Designing a minibinder against bacterial ATP synthase subunit delta

The starting design is a 64-residue minibinder that lays two helices against a largely helical surface of bacterial ATP synthase subunit delta.

Target sequence: MAKTSPKQYAVALYEAAKDLSGKELASVLKDFVSIIARDHKLKQAGKIVEEFLHHGKKQEGIMEIEITSARELDDKTVEKIKNSFGDKVEATVKIDEEILGGIKIKTDDKILDGSLKTQLLKLKESII

Starting binder: MRRRRIARLLRRPTREMRELFAEARRAGGSFDEAREEIAEALRDSPSGQRVERAVRRVTRGELP

Modelled complex:
């Protein structure tokens, strides 16, 4: 028998809750947790919450990117990178001196890996 | 209508859900013993029916 995955539960919750607020939202959340408990899926609660947040951000058009740099980036550079991906971008910046130089950008689907000057130029040219 | 609108829309439901799950885990044995009573209450609940319908639609591939 097919099992409902944490992602499927999260998508279902989002669809059931997205137009609600106040008492109606609270009731949906309570009953969702009761359903998870009834179905013996409480061990998956953490994953379900993570998938709900991830799905909600995607539905709202928020792109999540991870920027890895050999050196600290000033805020202006981070904002330029974010703007090249769209209007609604959340960025996490990591410093990893082992990449020696340049910037690596990871999204949900792909990695944009570049040496310092050439890859920044290629990134700039690939954004329309 | 501000730059944090999106985080705010998700933050409260996420926090409440974590709290509810924590309560359910603390009461784990009670939920298992009352599972049939919980199932009956959910059948009579409009919000429970709403969630159940959404789960069925997702598992059948009927949601966009």
């Amino acid at each position: 028998m097919a099992k409902t995955s944490p992602k499927q539960y999260a998508v279902a919750l989002y669809e059931a809750a997205k137009d609600l607020s106040g008492k109606e939202l609270a009731s949906v959340l309570k009953d969702f947790v009761s359903i998870i408990a009834r179905d013996h899926k409480l061990k998956q609660a953490g994953k379900i919450v993570e998938e709900f947040l991830h799905h909600g951000k995607k539905q709202e058009g928020i792109m999540e990117i991870e920027i890895t740099s050999a050196r600290e980036l000033d805020d202006k550079t981070v904002e330029k990178i974010k703007n090249s991906f769209g209007d609604k971008v959340e960025a996490t910046v990591k410093i990893d001196e082992e990449i020696l130089g340049g910037i690596k950008i990871k999204t949900d689907d792909k990695i944009l890996d570049g040496s310092l000057k050439t890859q920044l130029l290629k990134l700039k040219e690939s954004i329309i | 209508m501000r730059r944090r609108r999106i985080a705010r829309l998700l933050r409260r439901p996420t926090r409440e859900m974590r709290e509810l799950f924590a309560e359910a885990r603390r009461a784990g044995g009670s939920f298992d013993e009352a599972r049939e009573e919980i199932a009956e209450a959910l059948r009579d609940s409009p919000s429970g029916q709403r969630v159940e319908r959404a789960v069925r639609r997702v598992t059948r591939g009927e949601l966009p």

The binder's first helix sets Met17, Leu20 and Phe21 on a hydrophobic patch around target Phe32, Val33 and Val49. Its second helix runs from target Asp31 and Ile35 toward Ala12 and Gln8. All structures here are computed, and each outcome reflects a model's assessment of the interface, not a measurement.

Binder Leu10 rests on target Leu53, Gly56 and Lys57, while binder Arg50 touches target Leu20 and hydrogen-bonds to the Ala16 backbone. What do Leu10Ala and Arg50Glu do together? The mutant is predicted to bind far worse than the start, and cannot be placed reliably on the target. Alanine probably gives up packing, and glutamate cannot donate arginine's hydrogen bond.

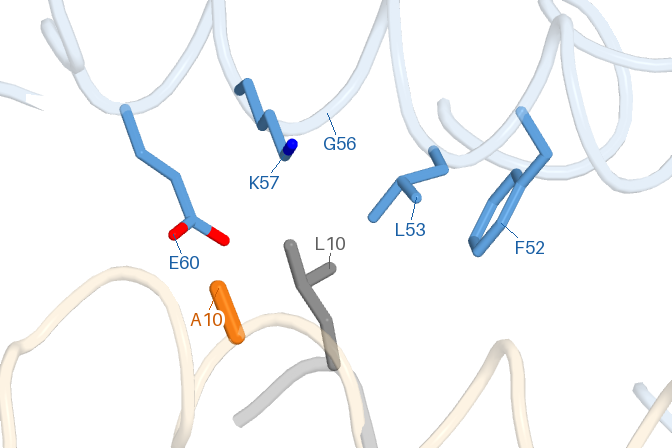
Leu10Ala near target Leu53, Gly56 and Lys57, with the old side chain gray, the new one orange and target residues blue. The close-ups each come from a single predicted structure, whose polar contacts are dashed; only those that persist from model to model count as bonds in the text.

What follows from Phe21Arg and Ala39Ile, where the ring lies among target Phe32, Val33, Ile36, Leu42, Ala45 and Val49 and the alanine meets target Arg38? This is expected to be a much weaker binder, with no trustworthy docked arrangement. Putting a charge into a hydrophobic patch is the likelier cause, though Ala39Ile may contribute.

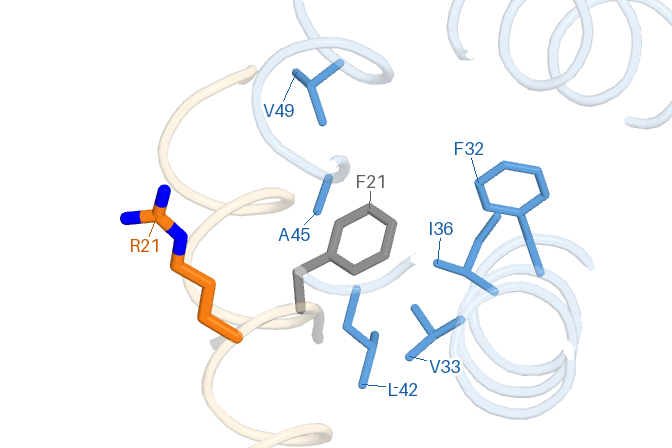
Phe21Arg among target Phe32, Val33, Ile36 and Val49.

Binder Arg25 only grazes the target, but binder Leu42 covers target Asp31, Ser34, Ile35 and Arg38, and binder Val51 meets target Phe32 and Ile35. How do Arg25Met, Leu42Ala and Val51Ser fare? Predicted binding is far worse, and the binder's position becomes uncertain. Two smaller side chains plausibly strip away the packing around target Ile35.

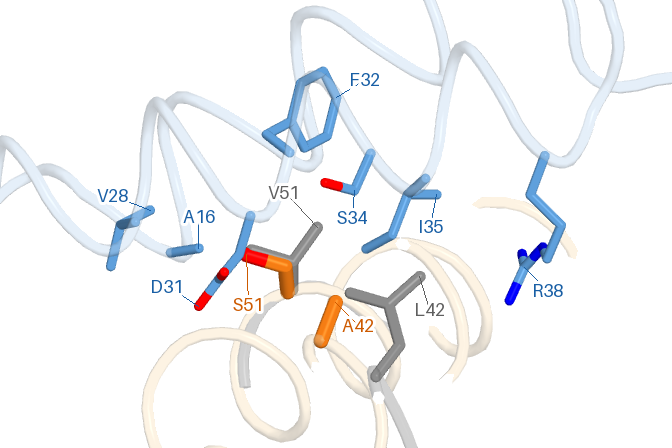
Leu42Ala and Val51Ser near target Phe32, Ile35 and Arg38.

Binder Met17 reaches target Leu13, Phe32, Val49 and Phe52, and the backbone of binder Gly48 hydrogen-bonds to target Asp31. What comes of Met17Ile with Gly48Asn? A much weaker binder is expected, and its contacts cannot be read with confidence. Branched isoleucine may fit less well than flexible methionine, or asparagine may crowd the glycine's close approach.

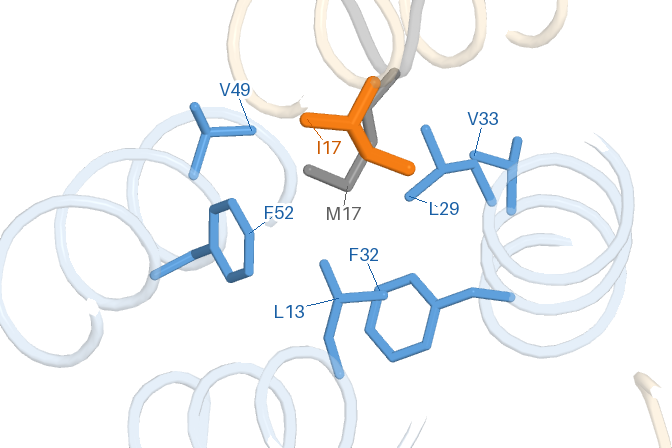
Met17Ile near target Leu13, Phe32, Val49 and Phe52.

What if that glycine changes through Gly48Val, along with Arg12Gln, at a position without steady contact, and Glu16Arg, against target Leu29? The mutant is predicted to bind far worse. Val48 touches target Asp31 and Ile35 but loses the backbone hydrogen bond, and binder Arg35 leaves target Arg38 and His40. The added bulk may shift the binder, at a cost that a new salt bridge from binder Arg57 to target Glu15 does not repay.

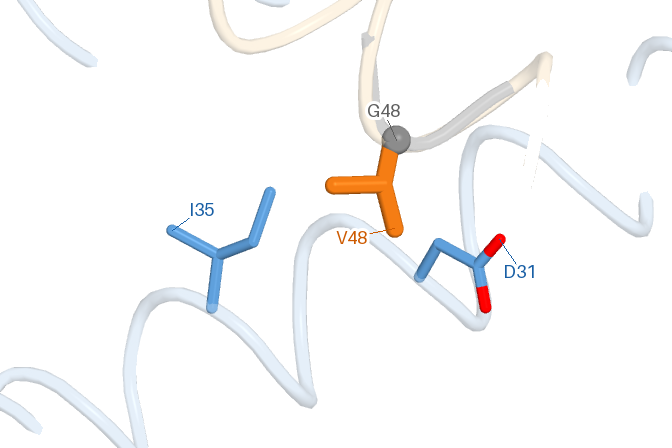
Gly48Val beside target Asp31 and Ile35.

How does the second helix take Arg50Tyr, at the hydrogen bond to target Ala16, and Ala54Asn, against target Ala12? The result is expected to be a weaker binder. Both positions still touch those alanines, but Tyr50 lacks the hydrogen bond and the contact with target Leu20, and binder Ser47 loses its bond to target Ser27. The start of this helix is probably less well anchored.

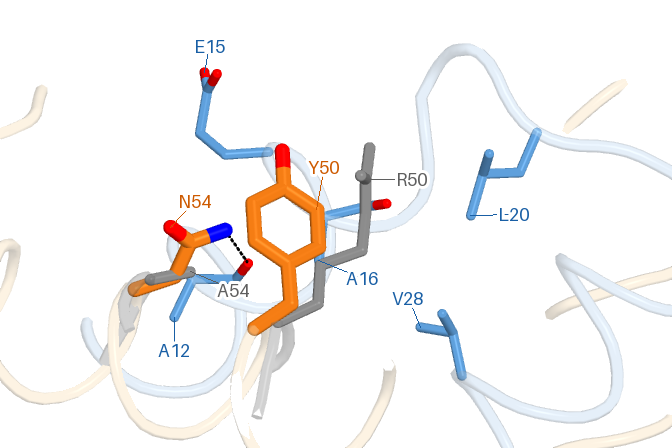
Arg50Tyr and Ala54Asn near target Ala12, Ala16 and Leu20.

Binder Thr14 skims target Val49, Phe52 and Leu53, binder Asp32 has no steady partner, and binder Thr59 meets target Thr4. What is the effect of Thr14Val, Asp32Glu and Thr59Pro? Binding is predicted to be worse. Val14 settles on target Phe52 and Leu53 and the Pro59 backbone bonds to target Gln8, but binder Leu63 leaves target Glu15. Proline may disturb the second helix enough to mask any gain from valine.

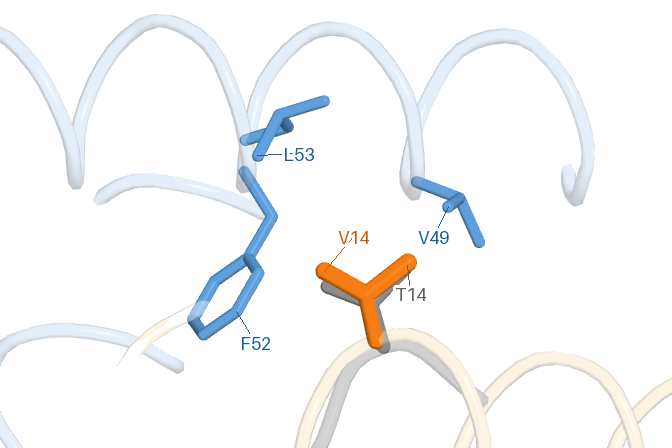
Thr14Val near target Val49, Phe52 and Leu53.

Binder Leu20 spans target Leu29, Lys30 and Val33. What happens with Leu20Ile plus Ala39Tyr, beside target Arg38? The mutant is predicted to bind worse. Ile20 keeps only target Val33, while Tyr39 stays on target Arg38 and binder Leu42 loses it. Branching nearer the backbone may limit the reach of position 20, though the bulky tyrosine could also matter.

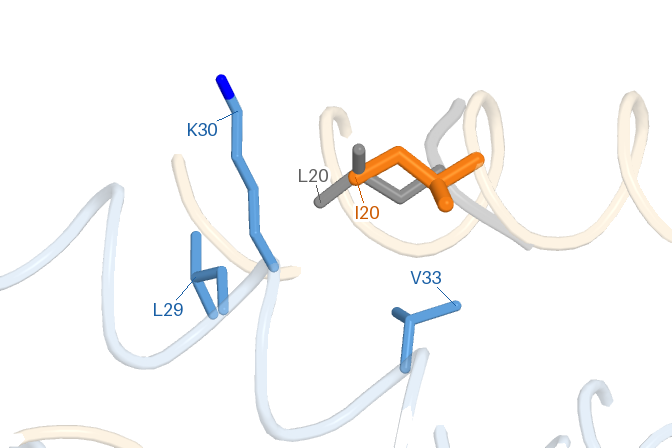
Leu20Ile near target Leu29, Lys30 and Val33.

Neither Ala7 nor Pro64, both in binder loops, holds a steady contact. What do Ala7Pro and Pro64Gln bring? This mutant is expected to be a stronger binder and becomes the best design so far, so both replacements carry forward. Pro7 lies on target Lys57 and Ile62, Gln64 makes only glancing contact, and binder Arg12 gains a hydrogen bond to the target Gly22 backbone. Proline may add packing and stiffen the loop, although it is not tested alone.

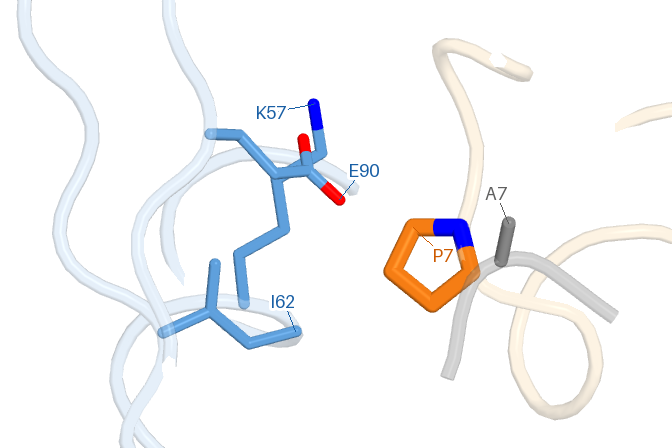
Ala7Pro near target Lys57, Ile62 and Glu90.

In this new design, binder Ile6 and Thr14 both touch target Leu53. How do Ile6Gln and Thr14Met compare? They are predicted to make binding worse. Met14 reaches target Val49, Phe52 and Leu53, but Gln6 has no steady partner and the bond to target Gly22 disappears. Losing isoleucine's hydrophobic contact may outweigh whatever methionine adds.

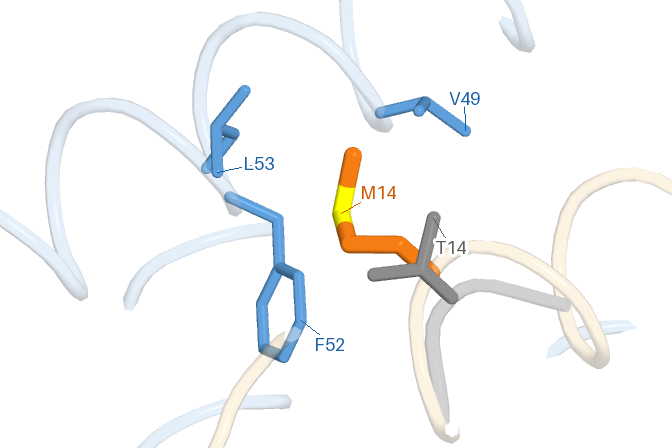
Thr14Met near target Val49, Phe52 and Leu53.

Binder Leu20 now rests on target Leu29 and Val33, and binder Arg57 brushes target Glu15. What about Leu20Glu with Arg57Gln? A far weaker binder is expected. Glu20 trades target Leu29 for Lys30, Gln57 makes no lasting contact, and the bond to target Gly22 is lost. A carboxylate probably suits this hydrophobic spot poorly, even with a lysine nearby.

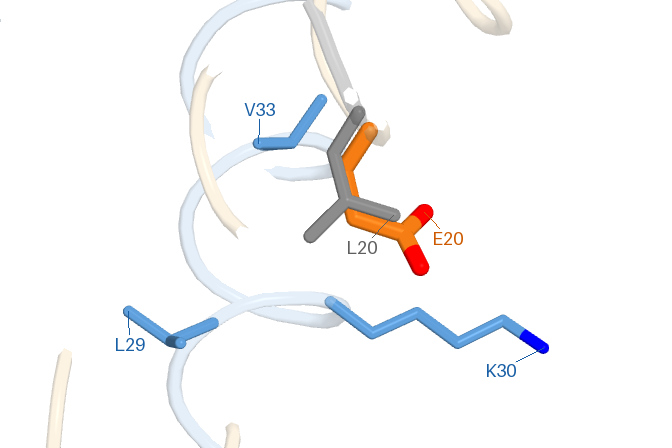
Leu20Glu near target Leu29, Lys30 and Val33.

Binder Leu9 and Arg25 touch the target only lightly, whereas binder Leu42 lies along the target helix from Asp31 to Arg38. Where do Leu9Phe, Arg25Glu and Leu42Tyr lead? The mutant is predicted to bind much worse. Phe9 finds target Tyr14 and Tyr42 hydrogen-bonds to target Arg38, but the tyrosine abandons target Asp31 and Ser34. Taken with the earlier alanine, this suggests that the site prefers leucine's size and shape.

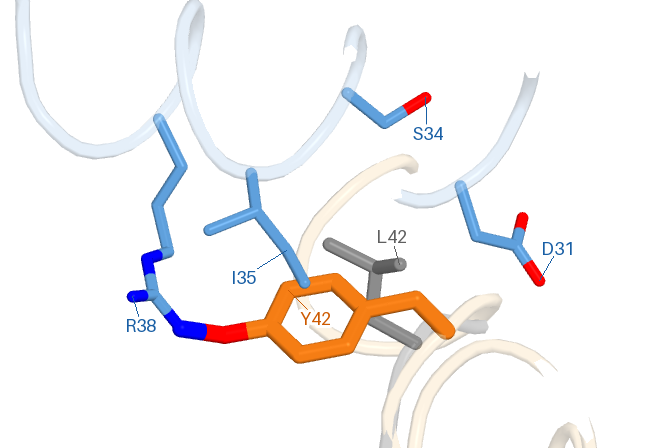
Leu42Tyr near target Asp31, Ser34, Ile35 and Arg38.

What results from Met17Tyr in the hydrophobic patch, Arg25Thr at the fringe near target Leu42, and Leu63Met against target Glu15? The prediction is for a much weaker binder. Tyr17 gains target Ile48 and a hydrogen bond to the Ala45 backbone but loses Phe52. Thr25 falls out of contact, and Met63 keeps its partner. The rigid, polar-tipped ring may fit poorly where methionine can bend.

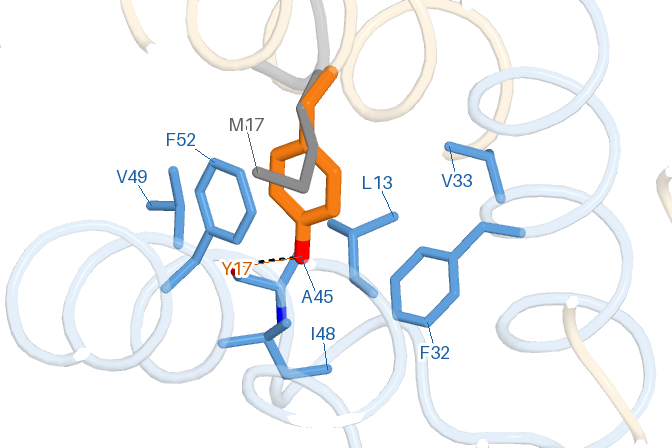
Met17Tyr near target Phe32, Ala45, Ile48 and Phe52.

Binder Pro13 touches target Leu25, Leu29 and Phe52, binder Gly48 bonds to target Asp31, and binder Glu52 forms a salt bridge with target Arg38. How do Pro13Val, Gly48Arg and Glu52Gln perform? The mutant is predicted to bind worse. Val13 adds target Leu13 and Arg48 keeps the backbone bond, but the salt bridge is gone and Arg48 sits close to target Arg38. Exchanging attraction for repulsion is a likely cause.

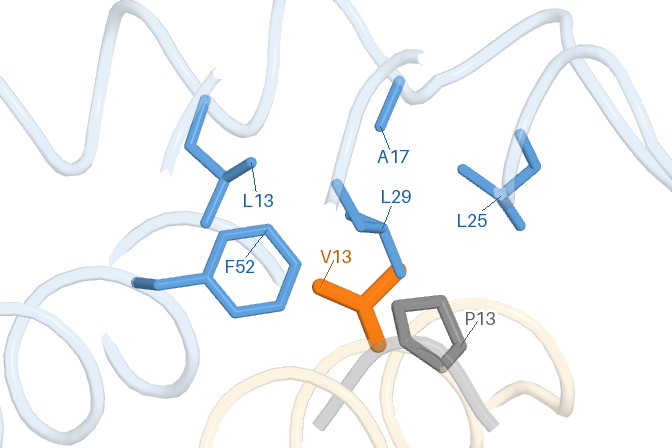
Pro13Val near target Leu13, Leu25, Leu29 and Phe52.

Binder Leu9 grazes target Glu60, while binder Thr14 and Leu63 meet target Leu53 and Glu15, respectively. What do Leu9His, Thr14Val and Leu63Ile do? This is expected to be a stronger binder, and all three join the best design so far. His9 hydrogen-bonds to target Glu60, Val14 adds target Phe52, and Ile63 keeps its partner. The polar bond and extra packing may both help, but Thr14Val also appears in an earlier losing mutant and cannot be credited alone.

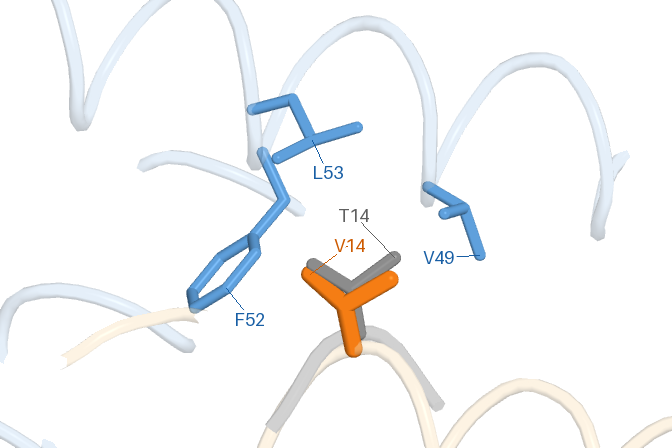
Thr14Val beside target Val49, Phe52 and Leu53.

With binder His9 on target Glu60 and binder Leu20 on target Leu29 and Val33, what follows from His9Asn and Leu20Val? Predicted binding is far worse. Asn9 keeps the hydrogen bond without the packing, Val20 exchanges target Leu29 for Lys30, and binder Arg12 leaves target Gly22 and Leu25. Every replacement of binder Leu20 loses target Leu29, which suggests that this contact matters, though each comes with another change.

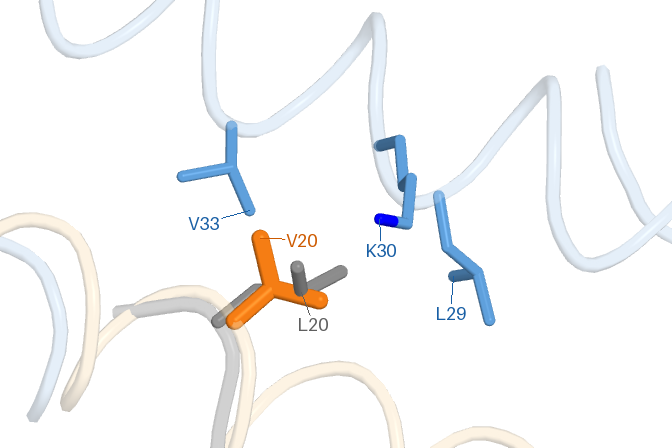
Leu20Val near target Leu29, Lys30 and Val33.

The best design overall carries Ala7Pro, Leu9His, Thr14Val, Leu63Ile and Pro64Gln. It is predicted to bind far better than the start, with a confidently modelled interface.

Final binder: MRRRRIPRHLRRPVREMRELFAEARRAGGSFDEAREEIAEALRDSPSGQRVERAVRRVTRGEIQ

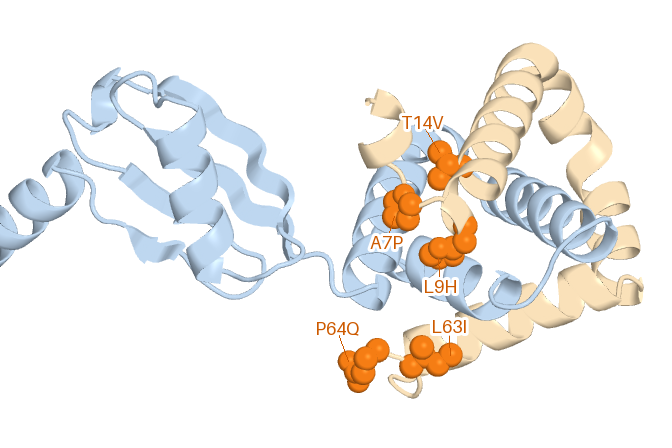
The final complex, with the target pale blue, the binder pale orange and side chains that differ from the start as orange spheres.

Against this target, the predictions favor a closely fitted hydrophobic core: flexible Met17, aromatic Phe21 and aliphatic Leu20, Leu42 and Val51 on the binder. Around it, they favor glycine at binder position 48 beside target Asp31, arginine at 50 for the target Ala16 backbone, and an acid at 52 for target Arg38. Gains appear at the edge, in mutants with proline at binder position 7, or with histidine at 9 and valine at 14. Since replacements always come in groups, each preference is an inference. The predictions disfavor charging, shrinking or reshaping the core residues, adding a side chain at binder position 48, and putting proline into the second helix at 59.